# A nanobody against a tapeworm dynein light chain

The target, dynein light chain from Cyclophyllidea: MSLQKLKIDCEEGLLDTAIEAARKALSQSDSNRSRASYVRRVMDEKYGQAWCCVVGRDFGSELPYLPNHFAFFTVDNVSFLVCKSSENVIT

The starting nanobody: QVQLVESGGGLVQPRGSLRLSCAASGFTSSIYFMSWYRQAPGKEREMVSTIATDDGSTNYSDSVKGRFTISRDNAKNTVYLHMNSLKPEDTAVYYCNALTSDESPWGQGTQVTVSS

This is the structural model for those sequences.
Amino acid sequence: MSLQKLKIDCEEGLLDTAIEAARKALSQSDSNRSRASYVRRVMDEKYGQAWCCVVGRDFGSELPYLPNHFAFFTVDNVSFLVCKSSENVIT
Amino acid sequence: QVQLVESGGGLVQPRGSLRLSCAASGFTSSIYFMSWYRQAPGKEREMVSTIATDDGSTNYSDSVKGRFTISRDNAKNTVYLHMNSLKPEDTAVYYCNALTSDESPWGQGTQVTVSS
């Protein structure tokens, strides 16, 4: 199992939570949509709404985010982009 | 407190069918996935099928695709595994698993035996 941090702008505790949620998502599902949904819901639950998560192997991204609320990393060659976009849920 | 209780296992002939059930109780955190795993003697536990609780999307291992169907009772935190076209290699103890934000408990397992 490998971890690579690509861009981090968050506290260590928040980062640890995101990485552990990513590891659990990988063990439970082969669906990147389901993986993203799980990680996002964990972050919303622990740190308040509203979080976003993108999961994939090869993508570009350019996202505005709240300062100190961004983690972009890979686990086992699967990329997880996790950020907080606003203080309120928009569904 | 937190419990997952599997049922429905038994002895069945090849090409037969079984339905397994897993009832979840005692959870105070939301369950995000419910899954079936299995373990044959001398082998590692392997994923069989998973259902996401938010939109009902499903995943299956390649070894069971087209033969097994996972479903969930919306009202009861109960998942089912509908097993059709059973083969001797499906013989195993089948375990239920639930994933919340911070825990992933297992049930005690139910034995499925497909006679050869």

The site was largely helical, running from target K24 to K46 through a loop at S29, D30 and S31. All structures and binding effects here were computed, and none was measured. Nanobody numbering is sequential along the chain, and every replacement was in the nanobody.

## CDR3 and its neighbours

The first candidate combined L99→F and S101→L. L99 had rested against target K24, Q28 and Y38, while S101 touched V42 and hydrogen-bonded to E45. Computed against the parent sequence, the pair was negative for binding. No reliable pose emerged, perhaps through crowding at 99.

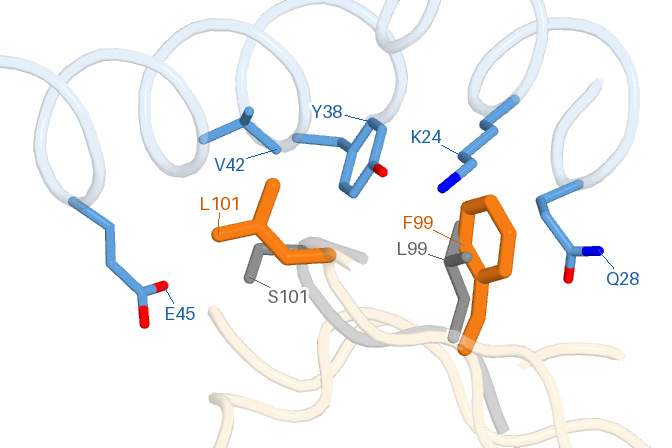
L99→F and S101→L near target K24, Q28, Y38, V42 and E45, with old side chains gray, new ones orange and target residues blue. Each close-up shows one of several predicted models, with close polar atoms joined by dashes; the discussion ignores those that don't recur across predictions.

Y32→F and S101→P removed two hydroxyls that bonded to target E45; Y32, in CDR1, also lay against Y38 and R41. The predicted verdict was neutral, and the parent sequence stayed. F32 met target S37, Y38 and R41, and P101 met R41, V42 and E45. Broader packing may have offset the lost bonds and the approach of binder D102 to the like-charged E45.

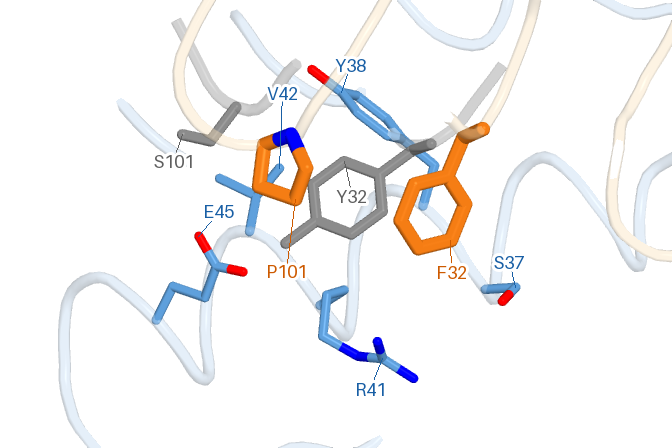
Y32→F and S101→P with target S37, Y38, R41, V42 and E45.

S35→T, S57→A and T100→V altered residues hydrogen-bonded to target Q28, S34 and Y38 respectively, T100 through a backbone bond. Modelled engagement faded, and the complex became uncertain. Alanine cannot keep serine's side-chain bond, but blame could not be apportioned.

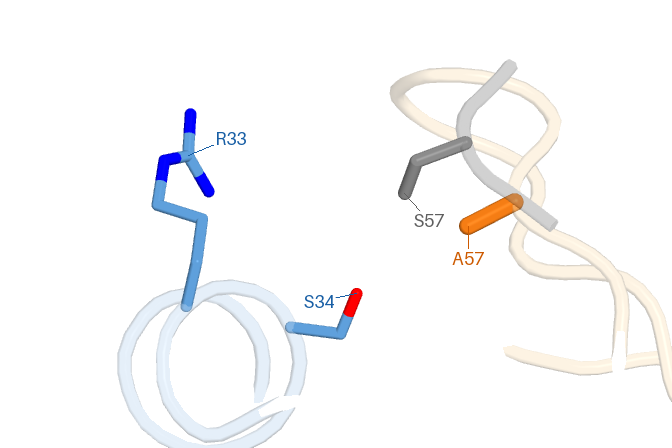
S57→A beside target R33 and S34.

S101→N alone changed the serine facing target V42 and E45. It appeared, in the prediction, to compromise binding. With no dependable pose, contacts offered no explanation.

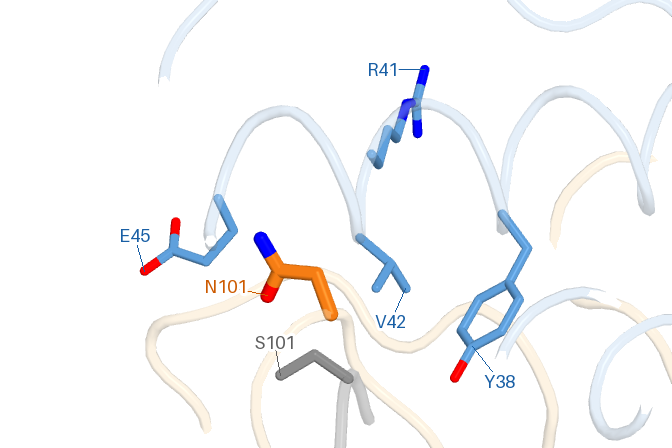
S101→N with target Y38, R41, V42 and E45.

Next came L99→D, at the leucine against target K24, Q28 and Y38, with D102→Y, at a residue lacking steady contact. This was expected to hurt binding and gave no trustworthy placement. Burying a carboxylate where leucine had been was plausibly costly.

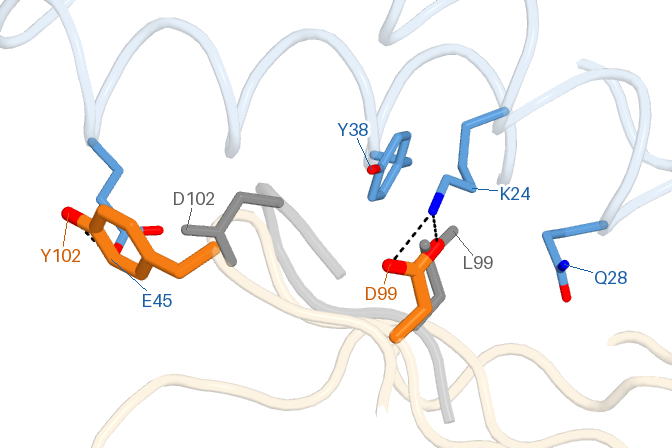
L99→D and D102→Y near target K24, Q28, Y38 and E45.

I31→T, at another residue without steady contact, accompanied L99→V in that same patch. The computed effect was negative, again without a settled pose. Valine may have been too short to fill the space.

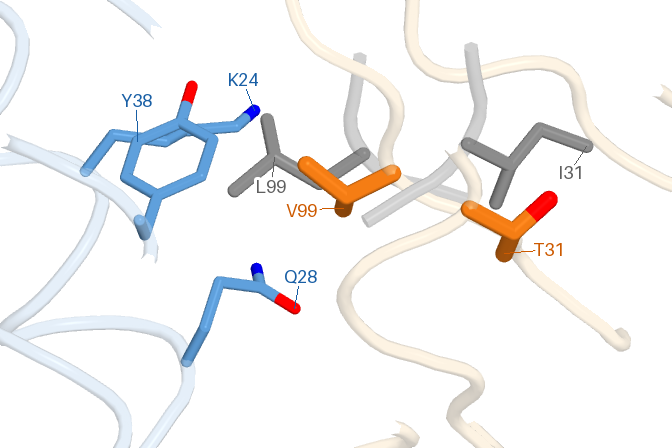
I31→T and L99→V, with target K24, Q28 and Y38.

## CDR2 and the loop at target D30

D54→L and N59→K came together. D54 had formed a salt bridge with target R33 and a hydrogen bond to S37, whereas N59 only grazed S29 and D30. The predicted verdict was strongly stabilizing, and this became the parent sequence. L54 merely brushed target S37 and R41, but K59 lay along S29 and D30, salt-bridged to D30 and bonded to the S27 backbone. A long, positive side chain reaching an acidic loop seemed the likelier cause, though it was not tested alone.

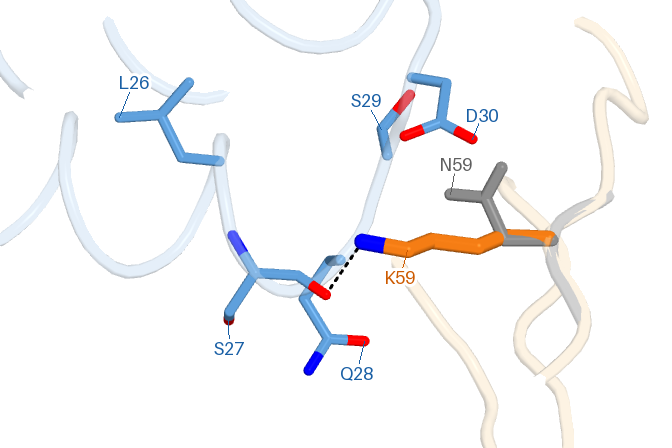
N59→K with target L26, S27, Q28, S29 and D30, the old binder laid onto the new pose.

Y32→R replaced the ring against target Y38, R41 and E45, while K59→N withdrew the lysine from S27, S29 and D30. Modelled engagement fell sharply, leaving no credible pose. Losing the salt bridge and setting arginine beside target R41 could both have contributed.

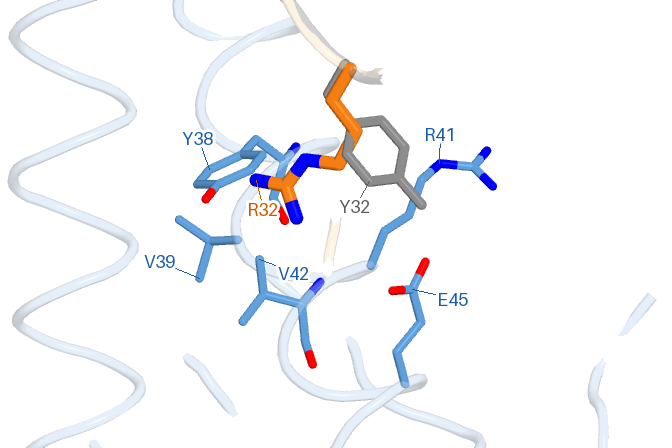
Y32→R with target Y38, V39, R41, V42 and E45, the variant laid onto the earlier design's pose.

D55→K changed a residue now bonded to target S34, and L99→E changed the leucine against K24, Q28 and Y38. Predicted binding was badly compromised, and placement was unresolved. Lysine near target R33 and an acid in the leucine's place were both suspects.

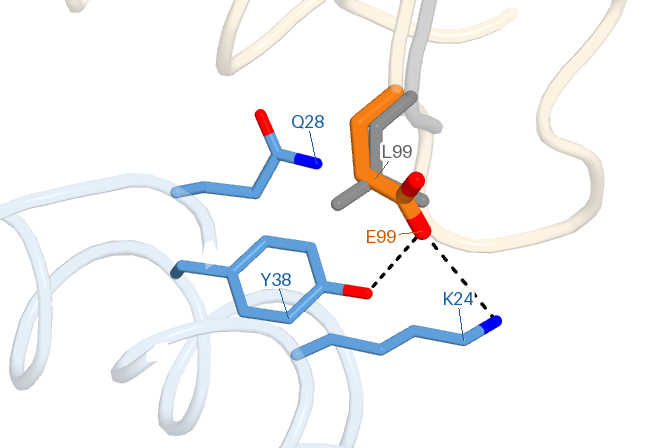
L99→E against target K24, Q28 and Y38.

## The helix from target R33 to K46

S101→N returned in the new background, where the serine touched target V42 and E45 and bonded to E45. It was again expected to hurt binding. Asparagine kept the packing, but both its position and binder Y32 lost their bonds to E45. That probably outweighed a new bond from K59 to the target L26 backbone.

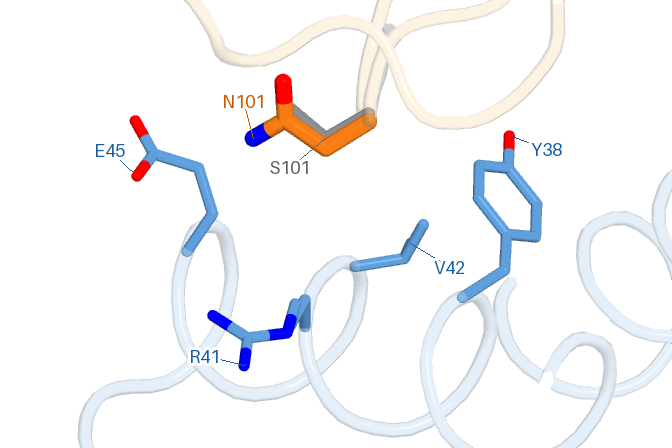
S101→N beside target Y38, R41, V42 and E45.

L54→V and D55→P altered a light contact with target S37 and R41 and the bond to S34. The computed result was negative. V54 only skimmed S37, and P55 had no steady partner, so the missing hydrogen bond was a likely cost.

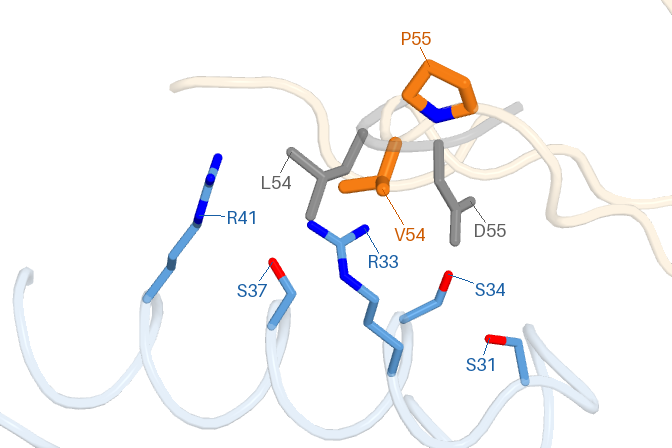
L54→V and D55→P with target S31, R33, S34, S37 and R41.

Y32→L, L99→M and S101→Y changed the residues on target Y38 and R41, on K24, Q28 and Y38, and on V42 and E45, respectively; Y32 and S101 also bonded to E45. The predicted verdict was stabilizing, and all three entered the parent sequence. L32 kept Y38 and R41, M99 kept Q28 and Y38, and Y101 covered V42 and E45. The E45 hydrogen bonds and T100's backbone bond disappeared, but L54 gained target R33, D55 bonded to S31, and K59 to the L26 backbone. A better overall seating may have been responsible, with no single replacement separable.

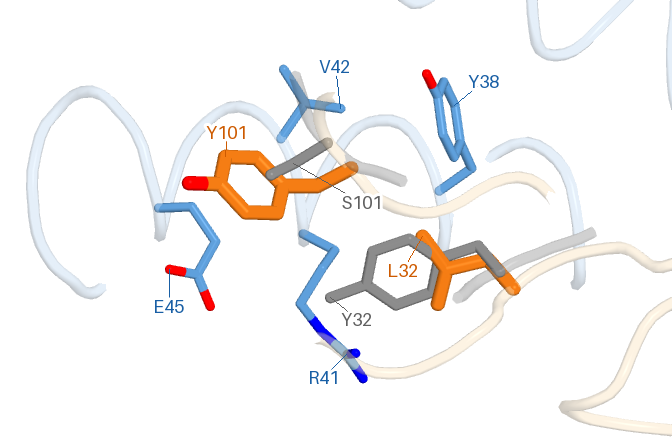
Y32→L and S101→Y with target Y38, R41, V42 and E45.

## Around target Q28, S34 and R41

F33→L, L54→V and S57→V replaced the ring against target Q28, S29 and Y38, the leucine against R33 and the serine bonded to S34. Modelled engagement dropped steeply, with no convincing pose. Losing the central aromatic ring was one plausible cause, though L54→V had already appeared in a weaker candidate.

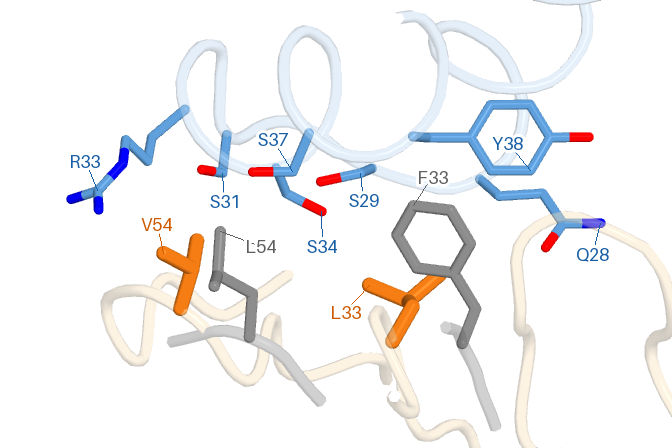
F33→L and L54→V with target Q28, S29, S31, R33, S34, S37 and Y38.

L32→D alone changed the leucine lying on target Y38 and R41. It appeared to boost predicted binding and joined the parent sequence. D32 kept both contacts and added a salt bridge to R41, the probable source of the gain. M99 reached target K24 and T100 regained its bond to Y38, although S57 lost its bond to S34.

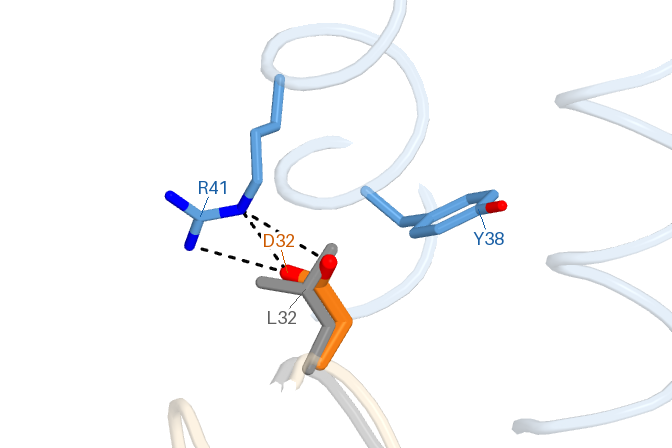
L32→D beside target Y38 and R41.

S35→D replaced the serine bonded to target Q28. This was expected to hurt binding. Aspartate hardly met Q28, and the bonds from binder Y37 to Q28 and from T100 to target Y38 also went. A larger, charged group apparently disrupted this polar network.

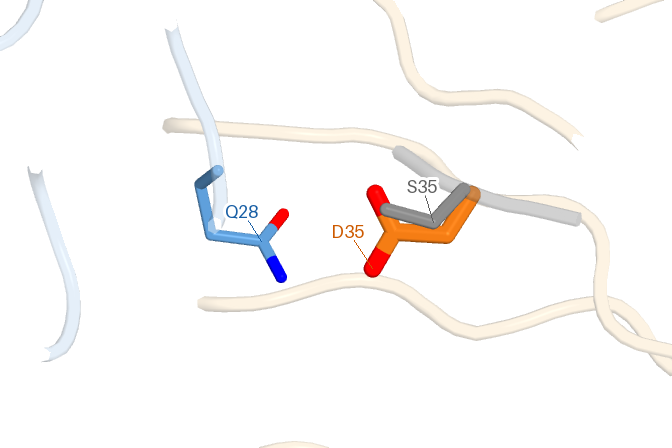
S35→D beside target Q28.

D55→S shortened the side chain bonded to target S31 and S34. The computed effect was negative. Serine held only S34; D32 lost its packing against target R41, and L54 against R33, although binder S30 gained a backbone bond to R41. Aspartate may have helped position the whole loop.

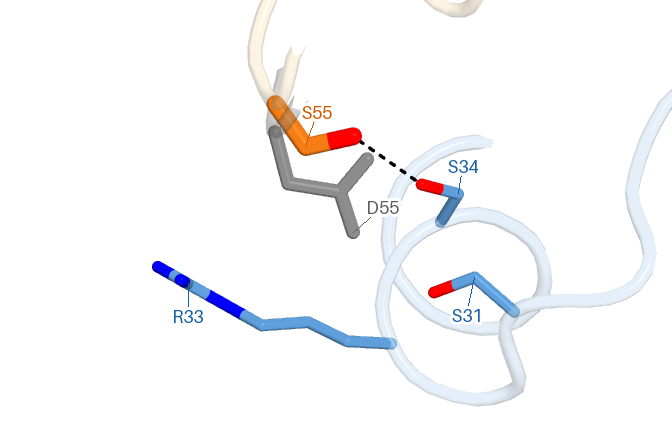
D55→S with target S31, R33 and S34.

A52→K, D55→N and Y101→I changed a glancing contact with target S34, the bonds to S31 and S34, and a ring by then spanning R41, V42, E45 and K46. The predicted verdict was strongly destabilizing, without a reliable pose. Crowding at 52, lost charge at 55 and reduced coverage at 101 were all possible reasons.

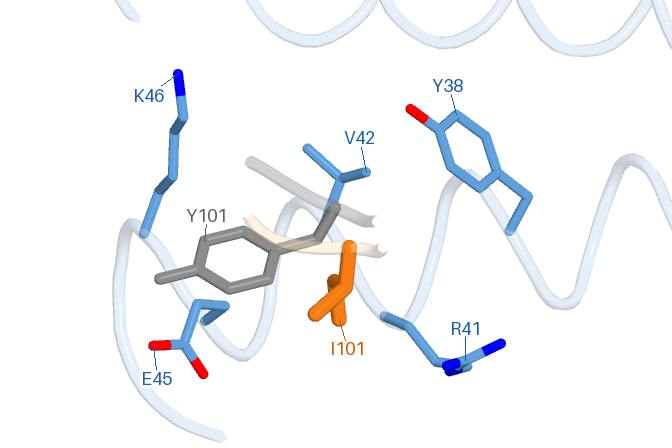
Y101→I with target Y38, R41, V42, E45 and K46.

## The assembled interface

The best design carried Y32→D, D54→L, N59→K, L99→M and S101→Y. Its predicted binding was far better than the start's, with a confidently modelled interface.

Its sequence: QVQLVESGGGLVQPRGSLRLSCAASGFTSSIDFMSWYRQAPGKEREMVSTIATLDGSTKYSDSVKGRFTISRDNAKNTVYLHMNSLKPEDTAVYYCNAMTYDESPWGQGTQVTVSS

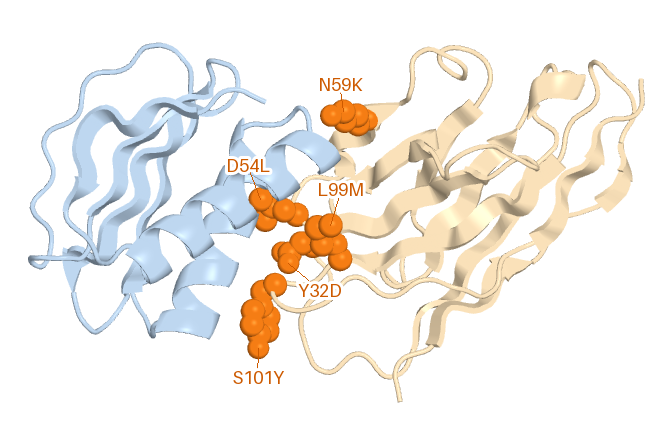
The whole final complex, target pale blue and binder pale orange, with side chains that differ from the start as orange spheres.

The predictions favored a packed centre flanked by complementary charges. At the centre, binder F33 and a flexible, nonpolar M99 covered target Q28 and Y38, while S35 and Y37 hydrogen-bonded to Q28 and T100 made a backbone bond to Y38. On the flanks, they favored aspartate at binder 32 for target R41, lysine at 59 for D30 and the nearby backbone, and aspartate at 55 for S31 and S34. Leucine at 54 and a broad tyrosine at 101 completed the interface, though both arrived with other replacements.

The clearest things to avoid were aspartate at 35, serine at 55 and, in place of serine, asparagine at 101, each predicted to weaken binding on its own. Acids, valine or phenylalanine at 99, arginine at 32, leucine at 33 and valine at 54 also looked unfavorable, but were seen only in combinations.